# Shaping a nanobody interface against a Methylovulum transporter

The target was a transporter from Methylovulum, or possibly one domain of it: MNTSEVNGHNQIKGKIRTIHTRDVLSEIELDTAAGIITSIITTSSLKTLGLAVGQEAVALVKTTQFALAKP

The starting binder was a nanobody of 124 residues: QVQLVESGGGLVQAGGSLRLSCAASRRSSILLQMAWFRQAPGKEREFVAKISFLSGSTTYGDSVKGRFTISRDNAEYLVYLQMDSLKPEDTAVYYCAAGRTETGEVGEEEFDYWGQGTQVTVSS

Structure prediction before any mutation:
Amino acid sequence: MNTSEVNGHNQIKGKIRTIHTRDVLSEIELDTAAGIITSIITTSSLKTLGLAVGQEAVALVKTTQFALAKP
Amino acid sequence: QVQLVESGGGLVQAGGSLRLSCAASRRSSILLQMAWFRQAPGKEREFVAKISFLSGSTTYGDSVKGRFTISRDNAEYLVYLQMDSLKPEDTAVYYCAAGRTETGEVGEEEFDYWGQGTQVTVSS
């Protein structure tokens, strides 16, 4: 999924603060104005996208994947 | 399990040069960074240099900056430490280390796998 395929309001900008690899999947912590967000992507995607600690990145979320809860 | 094998250590005169190598021999595709540490007799292990496999960025300890260069082979999992202008104070066992987590820090806790070490001796 790329930024042109996602509603502009569902794009969360941040800086990558931690990357941890597993065999198939990798965890990325993104430091954002809304706090720390964890993204899980394939390890091959991590390498293909060229993501690294300290880089700016955008978390992309489909509108159907948000849930709301009353505090 | 990742295995790290250091090579290239030895005896050299002050002012000389050595090149250390470290190869990851198993499951190296999960590695995000590799580093060199060293430990002189009676001293604590200290950070020497690291390289990120994701960004290619390098970091050096203050005592070696400008004299040592960490680099990576195009094969991705072979790392070198070029040591120039060597001093007797550089005498130590040099350890290769590798990690699956990258936070930008350089402490020993950042590295999951360690080699057995290779001796570098710099004579006066």

The site centred on a target strand running from Lys15 to His20, with Asp31 nearby and the loop of Thr21 to Asp23 at one end. Alongside lay the target's helical Leu46 and Lys47 and its loop from Gly50 to Val53. Both chains are numbered sequentially, without an antibody numbering scheme.

All structures and binding effects described here were predicted by computation, and none was measured. Each variant was made from the template, meaning the best design up to that point.

## The binding loops: CDR1, CDR2 and CDR3

With L32K, S55T and E102D, the binder was predicted to hold the target less firmly than the starting design did. Neither molecule could be placed reliably on the target, so contacts could not explain the loss.

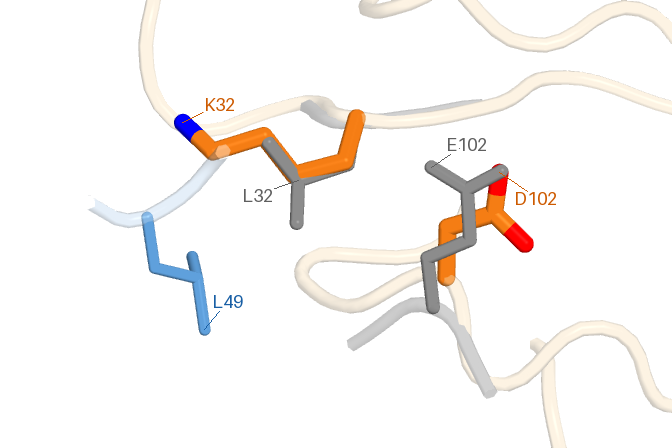
Binder substitutions E102D and L32K near target Leu49, with the old binder laid onto the new pose, old side chains in gray, new ones in orange and the target in blue. Throughout, dashed lines are the polar contacts of just the one model drawn; the discussion ignores those that don't recur across predictions.

After R27M, S29N and I30T, modelled binding moved neither clearly up nor down, and the template was kept. Removing a charge and redistributing polar groups in CDR1 left the binding mode undefined.

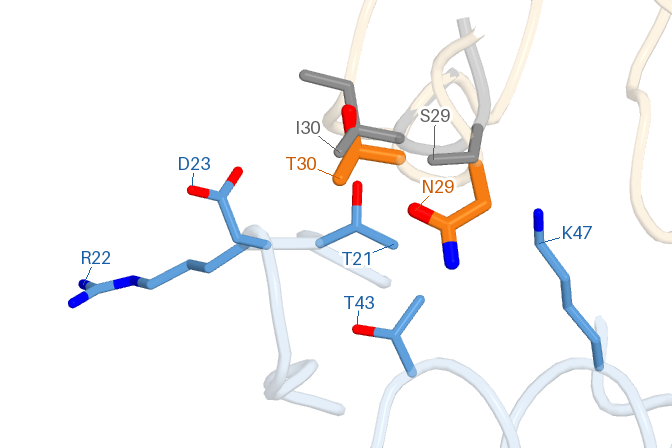
Binder I30T and S29N with target Thr21, Arg22, Asp23, Thr43 and Lys47.

The predicted interaction of the L54F, S55L and E102D variant lost strength against the template. CDR2 became bulkier and more hydrophobic, but no dependable arrangement emerged to show why the variant suffered.

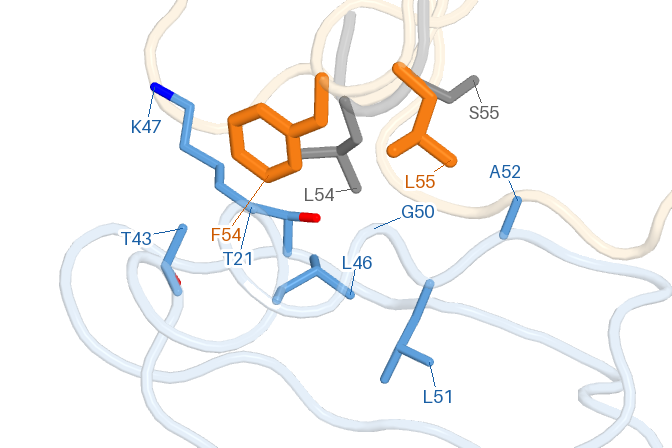
Binder L54F and S55L near target Leu46, Lys47 and Gly50 to Ala52, with the old binder laid onto the new pose.

With I30S, S55M and T101V in place, the target was engaged less well in the model. Each loop had changed in polarity, and the docking remained too uncertain to separate the effects.

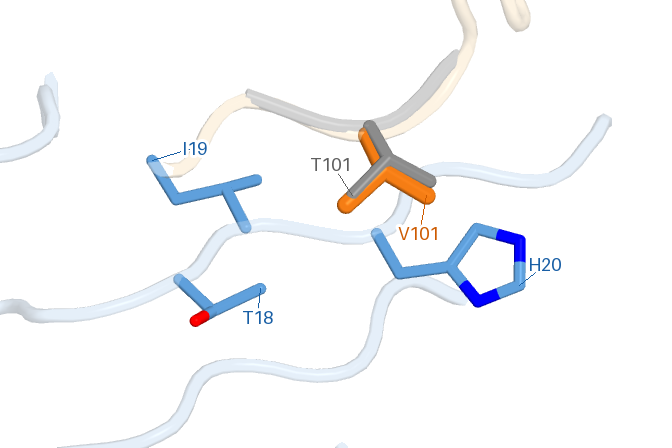
Binder T101V beside target Thr18, Ile19 and His20.

The computed effect of R100D, T101V and E102D was a reduction in binding. CDR3 became more acidic, although without a settled orientation the loss could not be traced to charge.

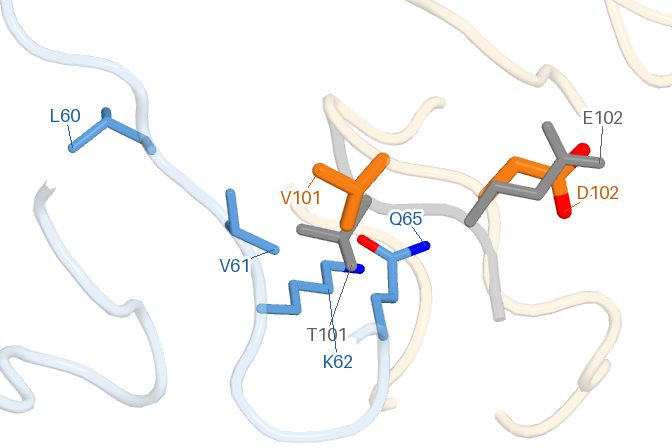
Binder E102D and T101V near target Leu60, Val61, Lys62 and Gln65, with the old binder superposed on the new pose.

With I30S alone, the binder was predicted to hold the target about as firmly as before. Its placement stayed unresolved, and the hydrophobic side chain of binder Ile30 apparently contributed little here.

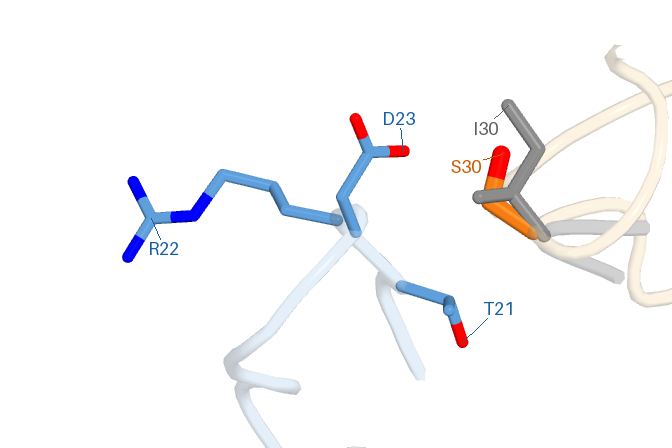
Binder I30S beside target Thr21, Arg22 and Asp23.

After I30N, R100D and E102D, modelled binding moved downward. The charge at binder position 100 was again reversed, and again there were no trustworthy contacts to interpret.

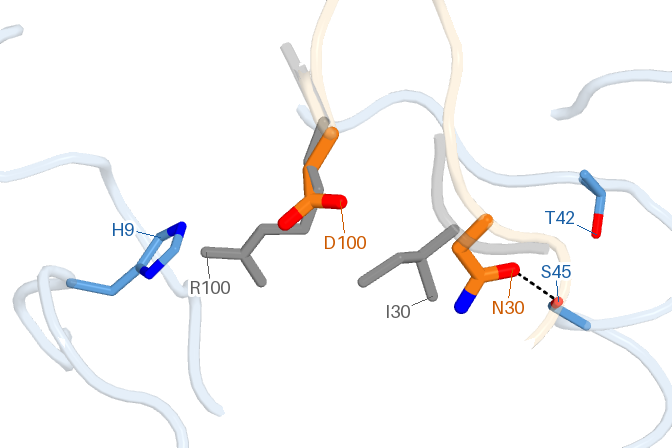
Binder I30N and R100D near target His9, Thr42 and Ser45, with the old binder laid onto the new pose.

The L32R, R100G and G104S variant made a weaker predicted interaction than the template. In effect it moved a positive charge from CDR3 to CDR1, without settling the binder's position. The starting design was still the template.

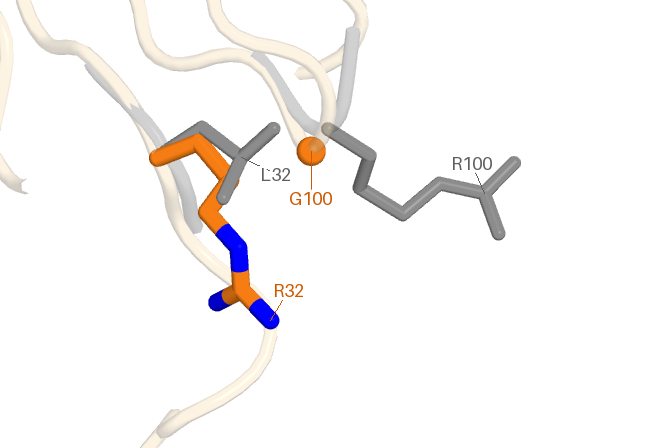
Binder L32R and R100G, with the old binder laid onto the new pose and no target residue close enough to draw.

## The target strand and its neighbouring loops

With S55W, T101R and G104Y in place, the target was predicted to be engaged better, and this variant became the template. A defined complex now appeared. Binder Trp55 lay against target Lys47, Gly50 and Ala52 and hydrogen-bonded to the backbone of target Leu51. An indole suits such a surface, since it can lie across small residues while donating a hydrogen bond. Binder Arg101 rested on target Thr18 and His20.

Binder Tyr104 contacted target Lys15, Ile16, Arg17 and Val53, paired its backbone with that of Arg17, and hydrogen-bonded to target Asp31. Tyrosine offers a broad ring and a polar tip, neither of which glycine has. Because the three substitutions arrived together, none could be credited individually.

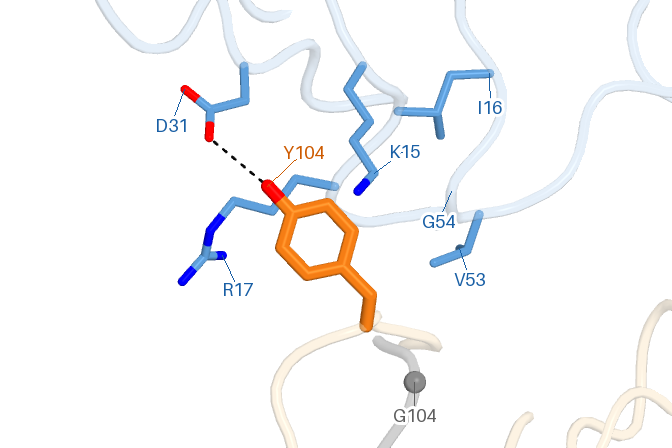
Binder G104Y among target Lys15, Ile16, Arg17, Asp31, Val53 and Gly54.

The effect of W55S, Y104G and E105D on computed binding was a reduction, and the template stood. Both new aromatic rings were removed, and binder Glu105, which had formed a salt bridge with target Arg17, was shortened. The complex lost its definition, suggesting that binder Arg101 could not make up for these changes.

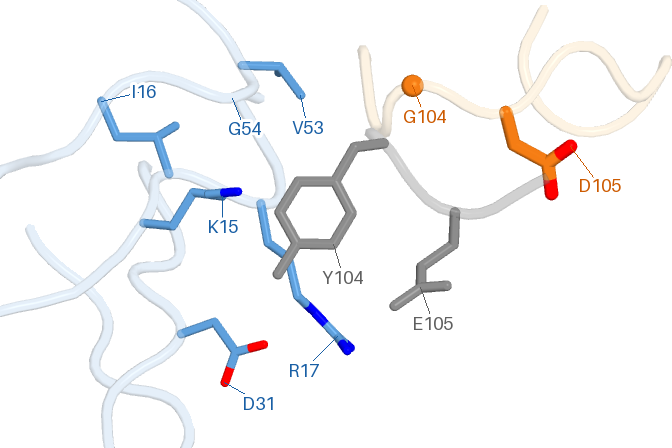
Binder Y104G and E105D with target Lys15 to Arg17, Asp31 and Val53.

With L32I, the binder held the target less firmly in the model, and the substitution was dropped. Binder Leu32 had touched target His20 and Thr21, whereas the isoleucine variant could not be positioned reliably. The two residues are isomers, so this position was probably sensitive to shape, perhaps to branching close to the backbone.

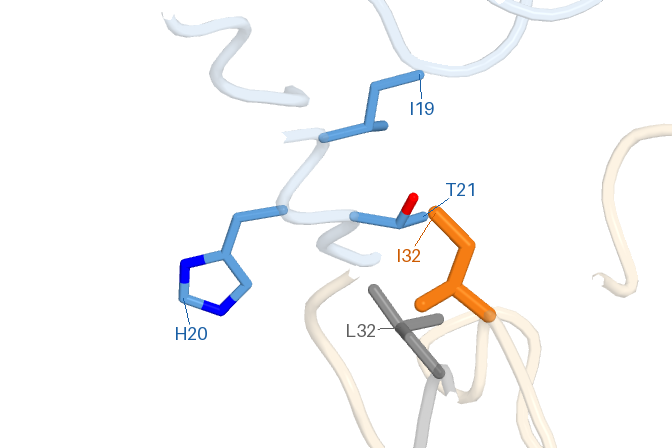
Binder L32I beside target Ile19, His20 and Thr21.

After E102V, Y104M and E105Q, predicted binding fell far below that of the template. Binder Glu102 had paired its backbone with target Ile19 and touched target Val53, while binder Tyr104 and Glu105 had both engaged target Arg17. Methionine lacks the ring and hydroxyl of tyrosine, and glutamine lacks the charge for a salt bridge. The rejected variant had no clear binding mode, plausibly because CDR3 had been disturbed at several points.

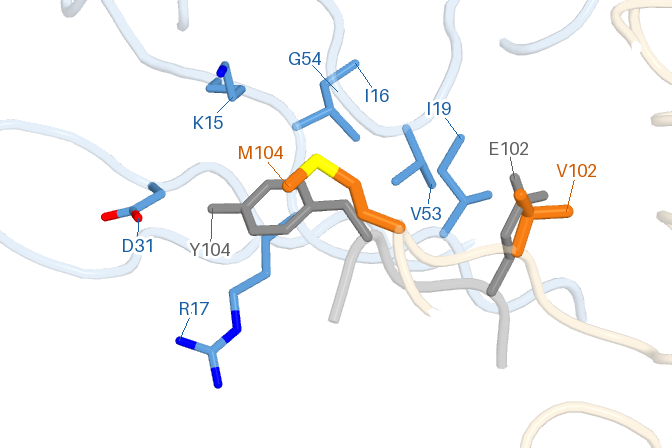
Binder Y104M and E102V with target Lys15 to Arg17, Ile19, Asp31 and Val53.

The predicted interaction of the L32N variant gained greatly in strength, making it the new template. Where leucine had only rested against target His20 and Thr21, binder Asn32 kept the Thr21 contact and added a hydrogen bond to that residue's backbone. Elsewhere, binder Leu54 gained contact with target Lys47, and binder Glu102 now packed against target Ile19. Asparagine branches at the same carbon as leucine but ends in an amide. It probably preserved a suitable shape while satisfying a polar backbone group, helping the other loops to seat.

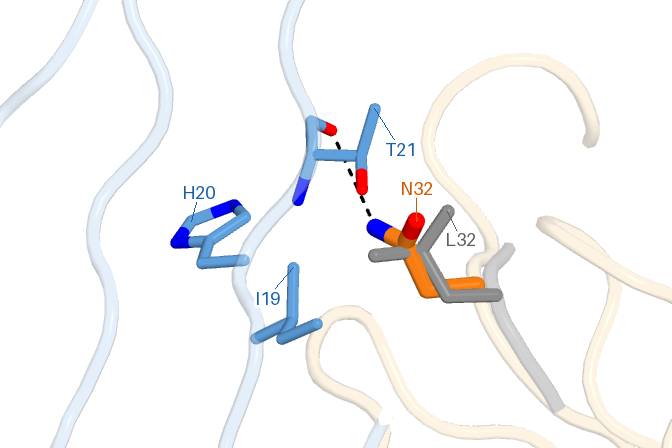
Binder L32N beside target Ile19, His20 and Thr21.

## Aromatic and charged contacts across the site

With W55S, R101V and Y104G in place, modelled engagement was far worse, and the template was retained. The variant gave up both aromatic rings along with binder Arg101, which in this template lay on target Thr18 and His20 and formed a salt bridge with target Glu29. No reliable complex remained, so binder Asn32 seemed to need support from the other loops.

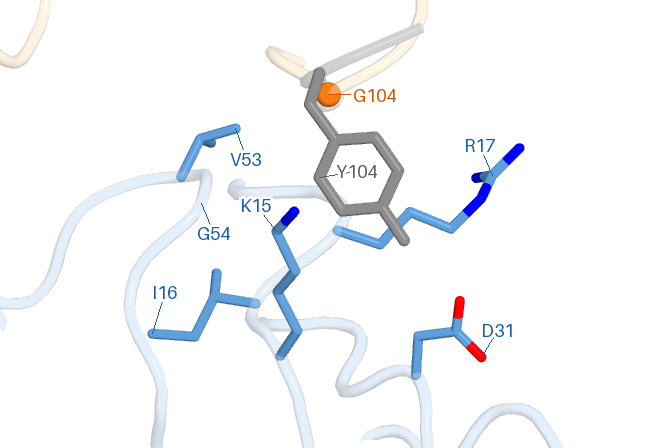
Binder Y104G near target Lys15 to Arg17, Asp31 and Val53, with the variant laid onto the earlier design's pose.

The predicted effect of I30R, S52M and R101K was an improvement, and all three were carried forward. Binder Ile30 and Ser52 had made no persistent contact with the target. The new Arg30 formed a salt bridge with target Asp23, lay against target Thr21 and hydrogen-bonded to its backbone, while the new Met52 reached the hydrophobic side chain of target Val53.

Binder Lys101 kept the contacts with target Thr18 and His20. It lost the arginine's salt bridge to target Glu29, but also its close approach to the like charge of target Arg17. Wider coverage and reduced repulsion may both have helped, though their shares were not separated.

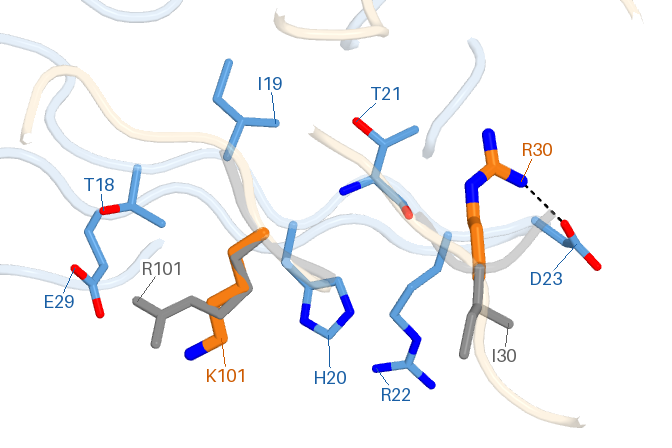
Binder R101K and I30R with target Thr18 to Asp23 and Glu29.

With N32L, W55S and K101I, the binder was predicted to hold the target far less firmly, and the variant was discarded. The substitutions removed the side chains that had bonded to the target backbone at Thr21 and Leu51, and replaced the lysine lying along target Thr18 and His20. The docking became uncertain even though binder Tyr104 remained. Reversing L32N probably accounted for part of the loss.

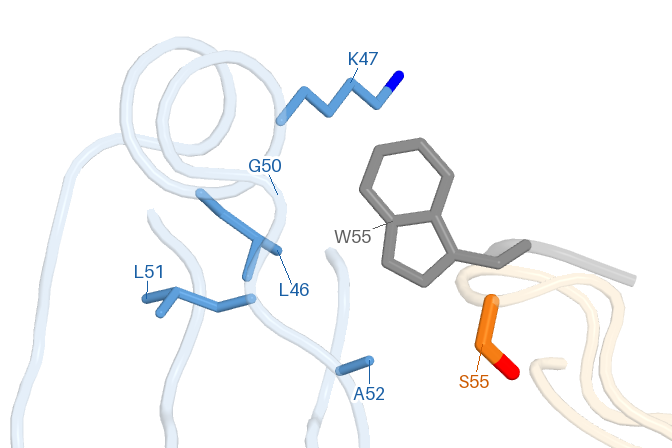
Binder W55S near target Leu46, Lys47 and Gly50 to Ala52, with the variant superposed on the earlier design's pose.

After N32S, E102R and Y104W, computed binding moved sharply downward, leaving the template unchanged. Serine may have been too short to reach the backbone of target Thr21 as asparagine had. Arginine reversed the charge of a residue lying on target Ile19 and Val53, and tryptophan brought a larger ring with no hydroxyl to offer target Asp31. The variant's orientation was unresolved, so these explanations remained tentative.

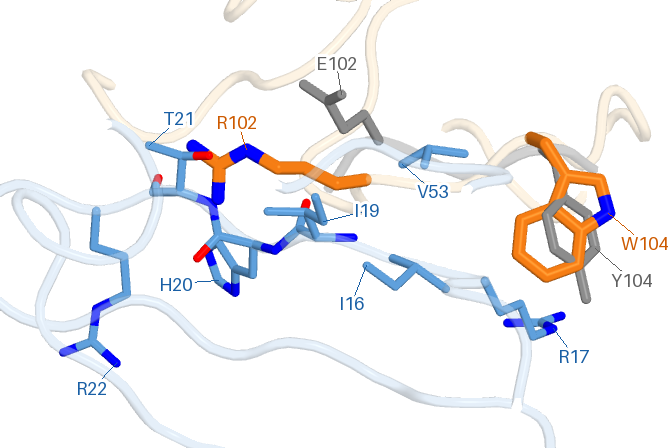
Binder Y104W and E102R near target Ile16, Arg17, Ile19 to Arg22 and Val53, with the variant laid onto the earlier design's pose.

The modelled interaction of the W55T variant lost strength, and tryptophan was kept. Binder Thr55 only grazed target Ala52, giving up the contacts with target Lys47 and Gly50 and the hydrogen bond to target Leu51. Binder Leu54 also lost its contact with target Lys47. This single substitution isolated the value of Trp55, whose large ring appeared both to cover the target loop and to steady its own neighbour.

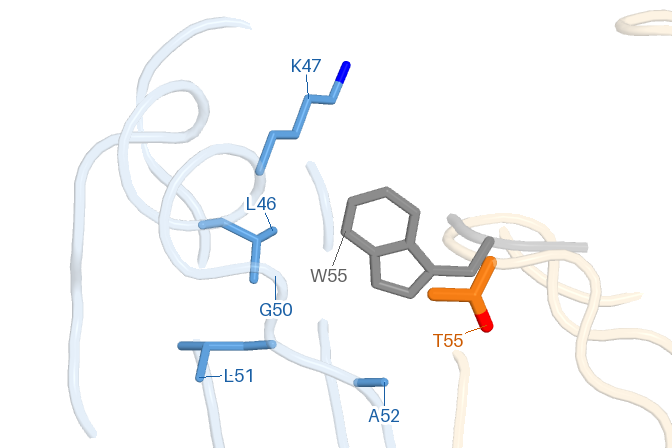
Binder W55T with target Leu46, Lys47, Gly50, Leu51 and Ala52.

With R30D, Y104I and E110R in place, the target was predicted to be engaged about as well as by the template, which was retained. Binder Asp30 traded the arginine's contacts with target Thr21 and Asp23 for a hydrogen bond to target His20. Binder Ile104 kept the backbone pairing with target Arg17 and the packing against Arg17 and Val53, but no longer reached target Lys15, Ile16 or Asp31. At binder position 110, a salt bridge to target Arg17 became a close approach of like charges.

Binder Lys101 also lost its packing against target Thr18, as did binder Glu102 against target Ile19 and Val53. The contacts did not explain why these losses cost so little, but the result suggested that binder Arg30, Tyr104 and Glu110 were replaceable, at least in this combination.

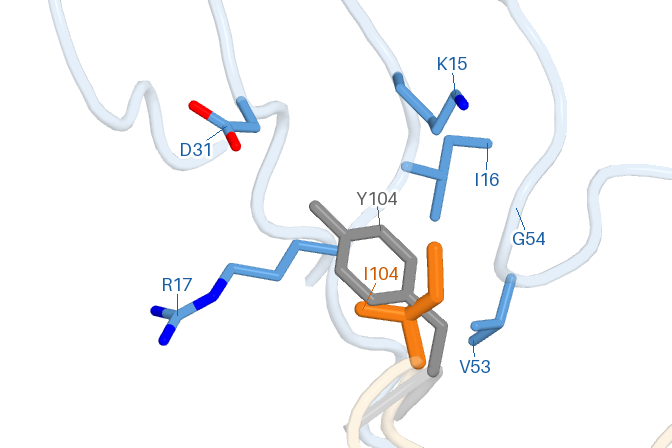
Binder Y104I among target Lys15, Ile16, Arg17, Asp31, Val53 and Gly54.

## The assembled interface

The best design overall was the template established by I30R, S52M and R101K. It differed from the start by I30R, L32N, S52M, S55W, T101K and G104Y, and it combined a well-defined modelled interface with far better predicted binding.

Its sequence was: QVQLVESGGGLVQAGGSLRLSCAASRRSSRLNQMAWFRQAPGKEREFVAKIMFLWGSTTYGDSVKGRFTISRDNAEYLVYLQMDSLKPEDTAVYYCAAGRKETYEVGEEEFDYWGQGTQVTVSS

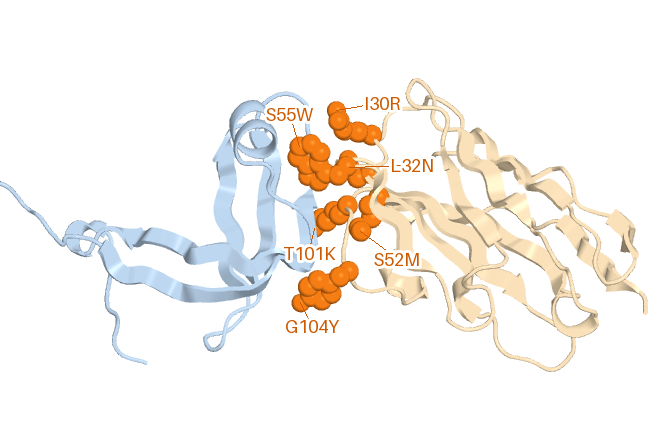
The whole final complex, with the target in pale blue, the binder in pale orange and side chains that differ from the start as orange spheres.

Against this target, the predictions favored a binder that used all three loops and hydrogen-bonded to the target's backbone from each. The firmest evidence, from single substitutions, concerned binder positions 32 and 55. Position 32 did best with a compact amide, asparagine, directed at target Thr21. Position 55 did best with tryptophan spread across target Lys47, Gly50 and Ala52. Beside it, hydrophobic binder Leu54 covered target Ile19, Leu46 and Lys47.

In CDR3, the favored arrangement ran binder residues 102 to 104 along the target strand, bonding to its backbone at Ile19 and Arg17, with binder Glu105 and Glu110 facing the charge of Arg17. Tyrosine fitted binder position 104, although isoleucine was tolerated in a variant that kept the backbone pairing. Binder Arg30, Met52 and Lys101 were favored as a group, their long side chains reaching target Asp23, Val53 and His20 respectively.

The predictions argued against leucine or isoleucine at binder position 32 and against a small residue at 55. They also disfavored every variant that replaced binder Glu102 or Glu105, or that changed Tyr104 to glycine, methionine or tryptophan, though those substitutions were only ever tested alongside others.